Designing a minibinder against a Lachnospiraceae acylphosphatase

The binder covers an exposed β-strand of its target, an acylphosphatase from Lachnospiraceae, along with one face of a neighbouring helix. All structures and binding changes here are computed predictions, not measurements.

Target sequence: MTIRRYYKVYGEVQAVGFRHFSKVVADEYHLTGYVRNEYDGSVTIEVQGEEDIVRNFLEEVEKVSYHIEISRFSWENLAICSQETSFSIL

Starting binder, 70 residues: MLTAEERVVAAAERIRSNNRDELLAIPIGDSAVFEADGLTVEVERDEDLPNFFRVRPSPNLYYEFRLRPQ

Co-folded model of the target and the binder:
């Protein structure tokens, strides 16, 4: 089942390759969406694709690098965007 | 003035700070009820991320925090 999820992520998540590795993981699993650094040091993600991968997306990204450490995050399910074809670093 | 969602997040952070042993006693995938800041908050231990604990500030919003074992 295809789902779309919003994540807002805090921790050691800026300047540690988090956006790059988010794109790598998203592309590997054919996910669409975006990742963006925020001025408060958090990272915003919307990610869409296969439910099991989307639910585990943050863990998959954190596994890629010792430098990434997620301490807290919020999330919500969103309506899918059927015209989205890529995952973008913003 | 904090929104209802922000009050639940703040209460969750107080529970994180004050209730480490009780949180770690929650079985993976189970929940327990806590009181903080005048709120009753259900905290679930994430079945996929067993060092993360989840609260639900509103029907569509979830908030999770990590609690390191040491």
């Amino acid at each position: 089942m295809t789902i779309r999820r919003y994540y807002k992520v805090y921790g050691e998540v800026q300047a540690v390759g988090f956006r790059h590795f988010s794109k790598v993981v998203a592309d590997e699993y054919h996910l669409t969406g975006y990742v963006r650094n925020e001025y408060d040091g958090s990272v915003t993600i919307e990610v869409q694709g296969e439910e099991d991968i989307v639910r585990n997306f943050l863990e998959e990204v954190e596994k890629v690098s010792y430098h990434i450490e997620i301490s807290r995050f919020s999330w919500e399910n969103l309506a899918i965007c059927s015209q989205e074809t890529s995952f973008s670093i913003l | 003035m904090l929104t209802a969602e922000e009050r639940v997040v703040a209460a969750a952070e107080r529970i994180r700070s004050n209730n480490r042993d009780e949180l770690l006693a929650i079985p993976i995938g189970d929940s327990a009820v806590f009181e903080a800041d005048g709120l009753t908050v259900e905290v679930e231990r994430d079945e996929d991320l067993p060092n993360f604990f989840r609260v639900r500030p509103s029907p569509n919003l979830y908030y999770e925090f990590r609690l390191r074992p040491q």

At the start, the binder's fourth strand forms backbone hydrogen bonds with target Ser71, Phe73 and Trp75, while a binder loop reaches Arg55 and Glu59 on the target helix. Each design is made from, and compared with, the parent sequence, meaning the best so far. All mutations are in the binder.

1. Problem: What happens with leucine in place of Phe52 and glutamate in place of Arg68? Solution: Predicted affinity is much lower. In strand 3, Phe52 rests against target Ile70 and Phe73, whereas the smaller leucine only grazes Phe73. Loop residue 68 loses its salt bridge to target Glu69, and binder Asp48 loses its bridge to target Arg55. Poorer packing and charge pairing may both contribute.

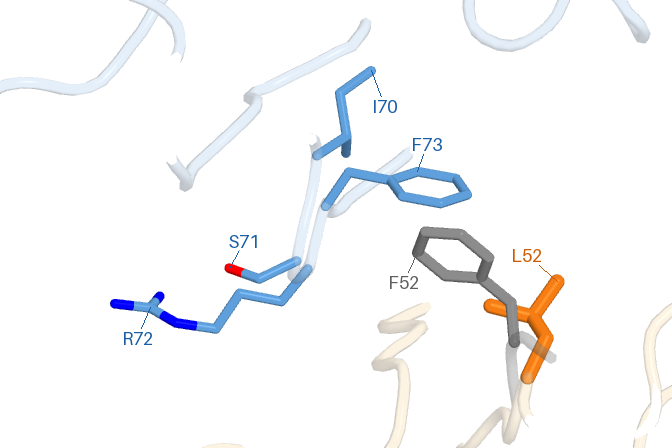
Leucine (new, orange) in place of Phe52 (old, gray), with target residues Ile70 to Phe73 in blue. Throughout, dashed lines are the polar contacts of just the one model drawn; the text counts only contacts that most of the models share.

2. Problem: How does the binder fare with phenylalanine in place of Tyr63 and valine in place of Phe65? Solution: The modelled interface deteriorates sharply, leaving no reliable pose. In the parent's strand 4, Tyr63 lies against target Arg72, and Phe65 brushes Ser71 and Arg72. Losing the hydroxyl or the ring could be responsible.

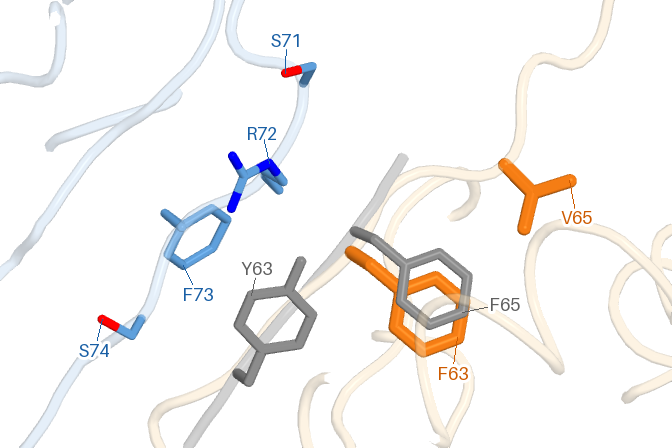
Phe63 and Val65, laid onto the parent's pose, beside target Ser71 to Ser74.

3. Problem: What about histidine in place of Asn60 and phenylalanine in place of Glu64? Solution: The predicted effect is strongly negative, and the binder cannot be placed with confidence. Loop residue Asn60 makes little contact, but Glu64 in strand 4 lies against target Phe73 and Trp75 and hydrogen-bonds to the latter. Phenylalanine's side chain cannot supply that bond, which may matter.

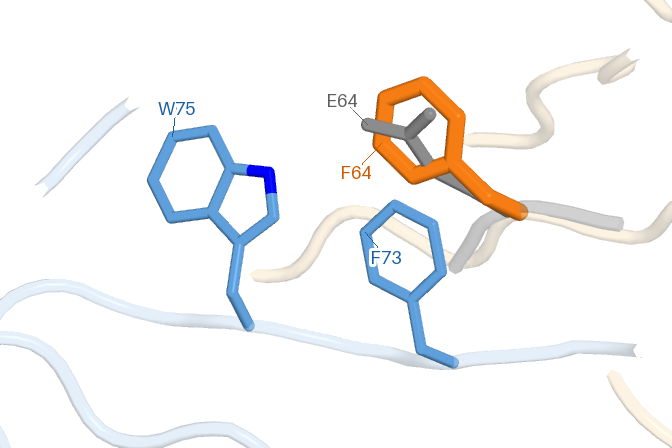
Phenylalanine in place of Glu64, with target Phe73 and Trp75.

4. Problem: What follows from threonine in place of Arg54 and phenylalanine in place of Tyr62? Solution: Predicted affinity is far lower, with no dependable binding arrangement. Arg54 in strand 3 skims target Trp75, while Tyr62 in strand 4 leans on it and pairs with its backbone. Both mutations remove polar groups near this tryptophan, but their effects cannot be separated.

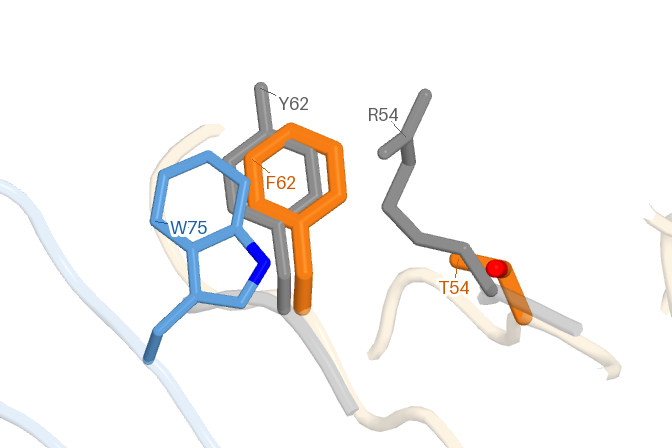
Thr54 and Phe62 near target Trp75.

5. Problem: How do glutamine in place of Glu22 and histidine in place of Tyr62 affect binding? Solution: The modelled interface improves, and this design becomes the parent sequence. Histidine, another polar aromatic, keeps tyrosine's backbone bond and packing with target Trp75. Position 22, in helix 2, has no lasting target contact either way, and binder Arg68 loses its bridge to target Glu69. The contacts do not explain the gain.

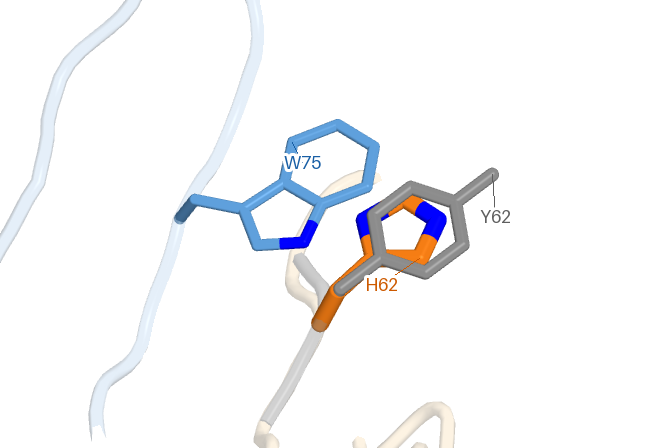
Histidine in place of Tyr62, beside target Trp75.

6. Problem: What comes of methionine in place of Glu64 and tryptophan in place of Phe65? Solution: The predicted effect is negative. Methionine holds on to target Phe73 but gives up both packing and hydrogen bonding with Trp75, a plausible cost. Trp65 stays as peripheral as Phe65, and binder Phe52 slips off target Ile70.

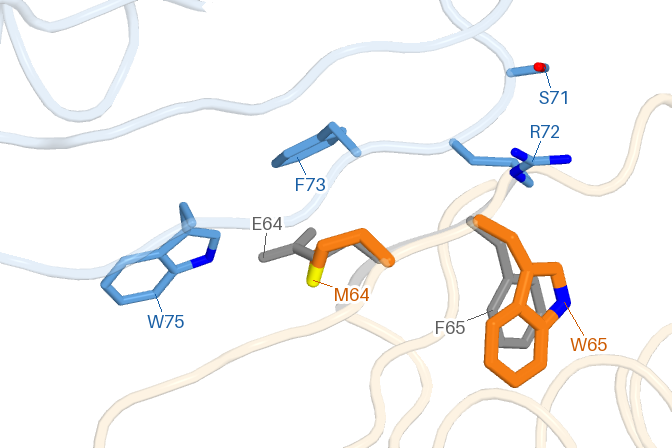
Met64 and Trp65 with target Ser71, Arg72, Phe73 and Trp75.

7. Problem: What changes with glutamate in place of Asp48 and histidine in place of Glu64? Solution: Predicted affinity is lower. Loop residue 48 remains acidic and bridged to target Arg55. His64 still hydrogen-bonds to target Trp75 but no longer nestles against it, suggesting that the bond alone may not suffice. A new contact between binder Leu61 and target Glu76 does not compensate.

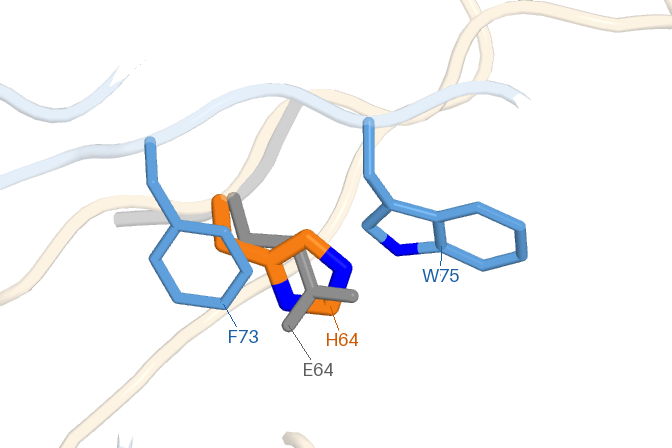
Histidine in place of Glu64, with target Phe73 and Trp75.

8. Problem: What is the effect of arginine in place of Glu13 and lysine in place of Asp48? Solution: The modelled interface deteriorates badly, and no convincing pose emerges. Glu13 in helix 1 lightly touches target Arg72, and Asp48 pairs with target Arg55. Both reversals put positive charge near an arginine, so repulsion is a likely cause.

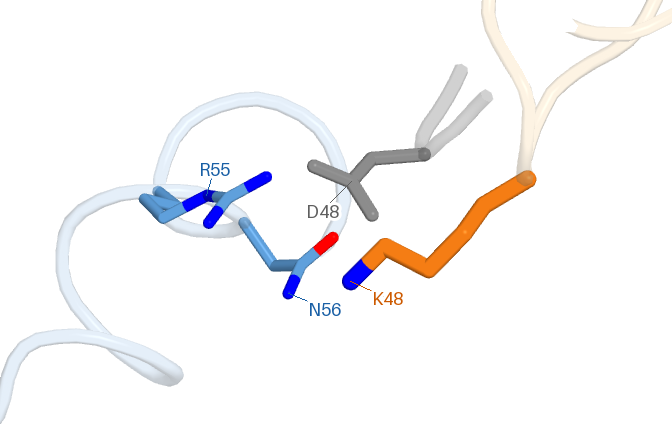
Lysine in place of Asp48, laid onto the parent's pose, near target Arg55 and Asn56.

9. Problem: How does the binder respond to histidine in place of Phe52 and glutamine in place of Tyr63? Solution: Predicted affinity drops steeply, and the binder's placement becomes uncertain. Position 52 turns more polar beside hydrophobic target Ile70 and Phe73, while position 63 loses the ring that meets target Arg72. Either could upset the fit.

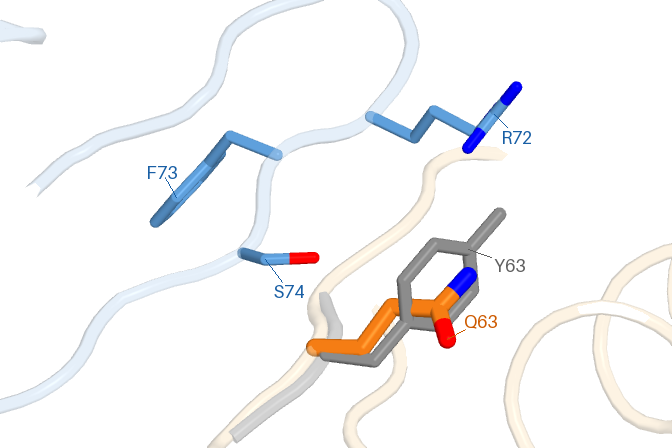
Glutamine in place of Tyr63, near target Arg72, Phe73 and Ser74.

10. Problem: What results from glutamate in place of Phe52 and isoleucine in place of Glu64? Solution: The predicted effect is negative. Glu52 leaves target Ile70 and Phe73, as might be expected of a charge facing a hydrophobic patch, and Ile64 keeps Phe73 but loses Trp75. Binder Asp48 and Leu49 also lose contacts, although Glu13 gains a salt bridge to target Arg72.

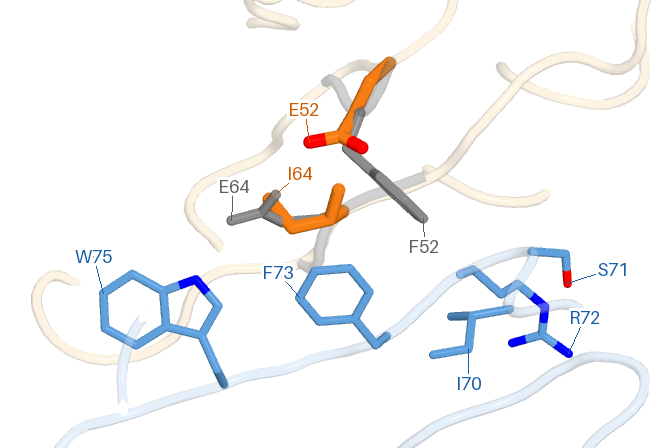
Glu52 and Ile64 with target Ile70 to Phe73 and Trp75.

11. Problem: What happens with methionine in place of Leu49 and phenylalanine in place of Leu61? Solution: Predicted affinity is higher, so both mutations enter the parent sequence. Met49 keeps the loop's packing against target Glu59 and Phe73. In strand 4, Phe61 settles onto target Ser74 and Glu76, which leucine only brushes. The broader ring may explain the gain, though neither mutation is tested alone.

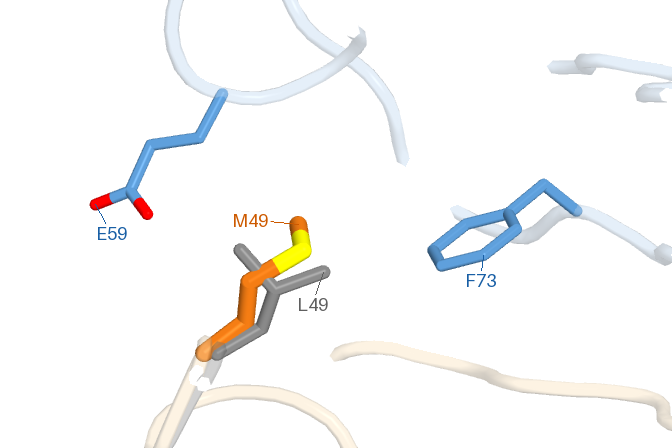
Methionine in place of Leu49, with target Glu59 and Phe73.

12. Problem: What about leucine in place of Pro57 and valine in place of Leu67? Solution: The modelled interface improves, making this the parent sequence. Neither position 57 in strand 3 nor loop position 67 steadily touches the target, before or after. Yet binder Phe61 now also meets target Tyr6 and Trp75, and Asp48 meets target Asn56. The effect seems indirect, perhaps through the binder's shape.

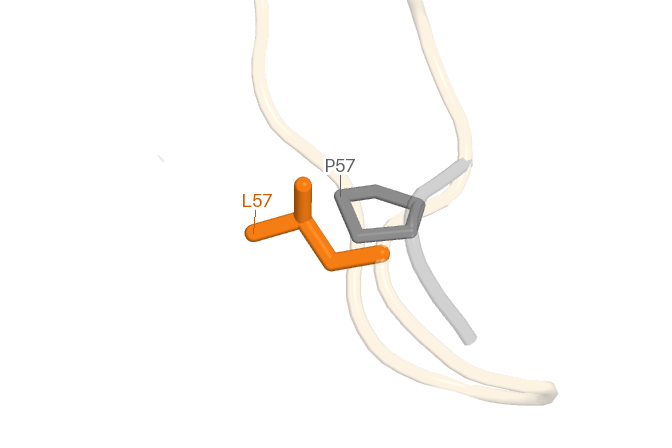
Leucine in place of Pro57, with no target residue close enough to show.

13. Problem: What follows from asparagine in place of Phe52 and histidine in place of Asn60? Solution: The predicted effect is heavily negative. Small, polar Asn52 loses target Ile70 and scarcely reaches Phe73. His60 lacks the hydrogen bond that Asn60 now makes to the backbone of target Asn77. Binder Glu47 and Asp48 also release target Arg55, suggesting wider loosening.

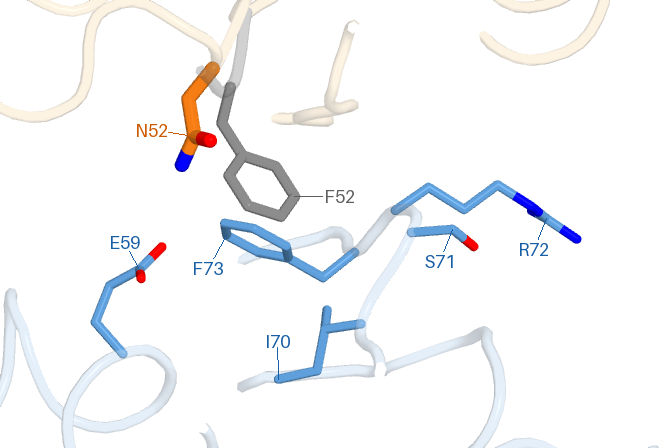
Asparagine in place of Phe52, with target Glu59 and Ile70 to Phe73.

14. Problem: How do phenylalanine in place of Met49 and aspartate in place of Asn60 fare? Solution: Predicted affinity is lower. Phe49 adds target Leu58 and Ile70 to methionine's contacts, but binder Asp48 leaves target Asn56. Asp60, lacking an amide donor, loses the bond to target Asn77, which may outweigh the extra packing.

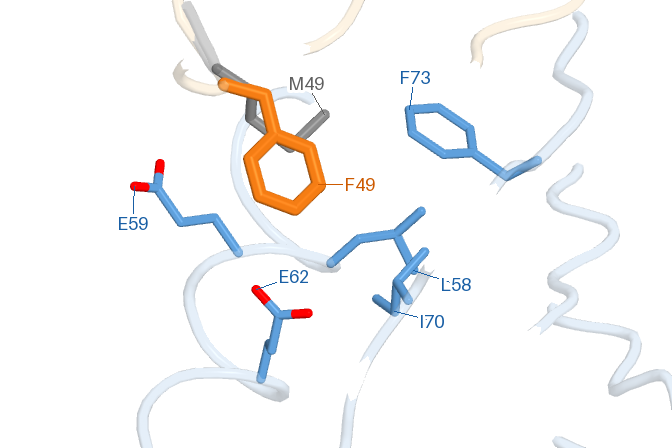
Phenylalanine in place of Met49, among target Leu58, Glu59, Glu62, Ile70 and Phe73.

15. Problem: What comes of proline in place of Asp21 and tyrosine in place of His62? Solution: Predicted affinity is essentially unchanged, and the parent sequence stays. Position 21 in helix 2 makes no stable target contact with either residue. Tyrosine engages target Trp75 just as histidine does, so either ring appears acceptable.

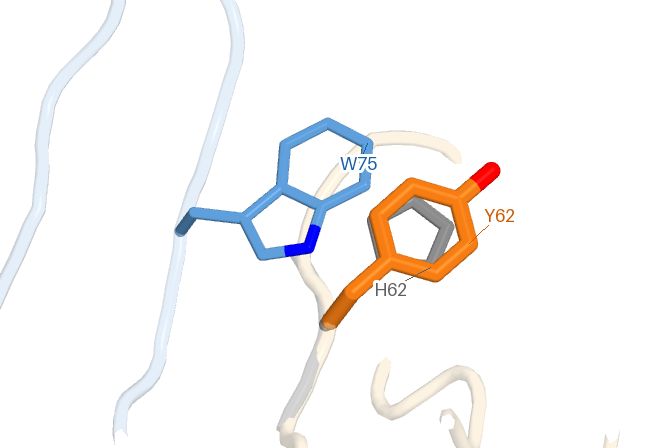
Tyrosine in place of His62, beside target Trp75.

16. Problem: What is the effect of valine in place of Glu13 and tryptophan in place of Phe65? Solution: The modelled interface deteriorates greatly. Val13 loses a faint contact with target Arg72, Trp65 still only skims Ser71 and Arg72, and binder Phe61 leaves target Tyr6. These modest shifts do not readily explain so large a loss.

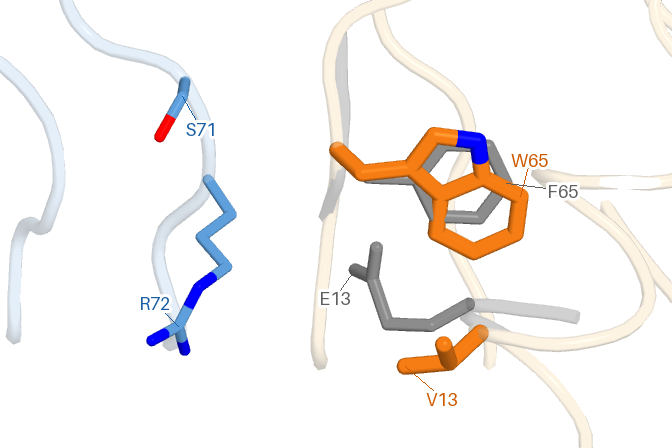
Val13 and Trp65 with target Ser71 and Arg72.

The best binder is design 12, with a confidently modelled interface and far higher predicted affinity than the start. It carries Gln22, Met49, Leu57, Phe61, His62 and Val67.

Final sequence: MLTAEERVVAAAERIRSNNRDQLLAIPIGDSAVFEADGLTVEVERDEDMPNFFRVRLSPNFHYEFRVRPQ

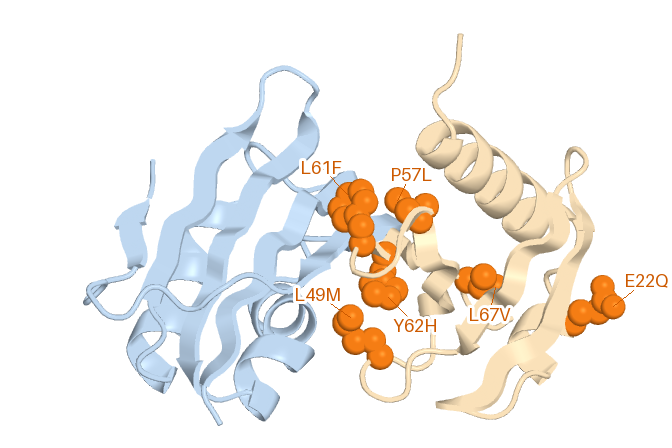
The final complex, with the target pale blue, the binder pale orange and the changed side chains as orange spheres.

What does this target want? The predictions favor strand pairing through binder positions 62, 64 and 66, with histidine or tyrosine at 62 against target Trp75, and Glu64 both packing against and hydrogen-bonding to that tryptophan. They favor hydrophobic Phe52 and Met49 around target Phe73, Phe61 reaching Tyr6 and Ser74 to Glu76, Tyr63 against Arg72, and Asn60 bonding to Asn77. Charges are complementary: binder Glu47 and Asp48 face target Arg55, while binder Arg66 and Arg68 face target Glu62 and Glu69.

The predictions disfavor smaller or polar residues at binder position 52, the tested replacements of Asn60, Tyr63, Glu64 and Phe65, and positive charge facing the target's arginines. Since every design pairs two mutations, these single-position preferences remain inferences.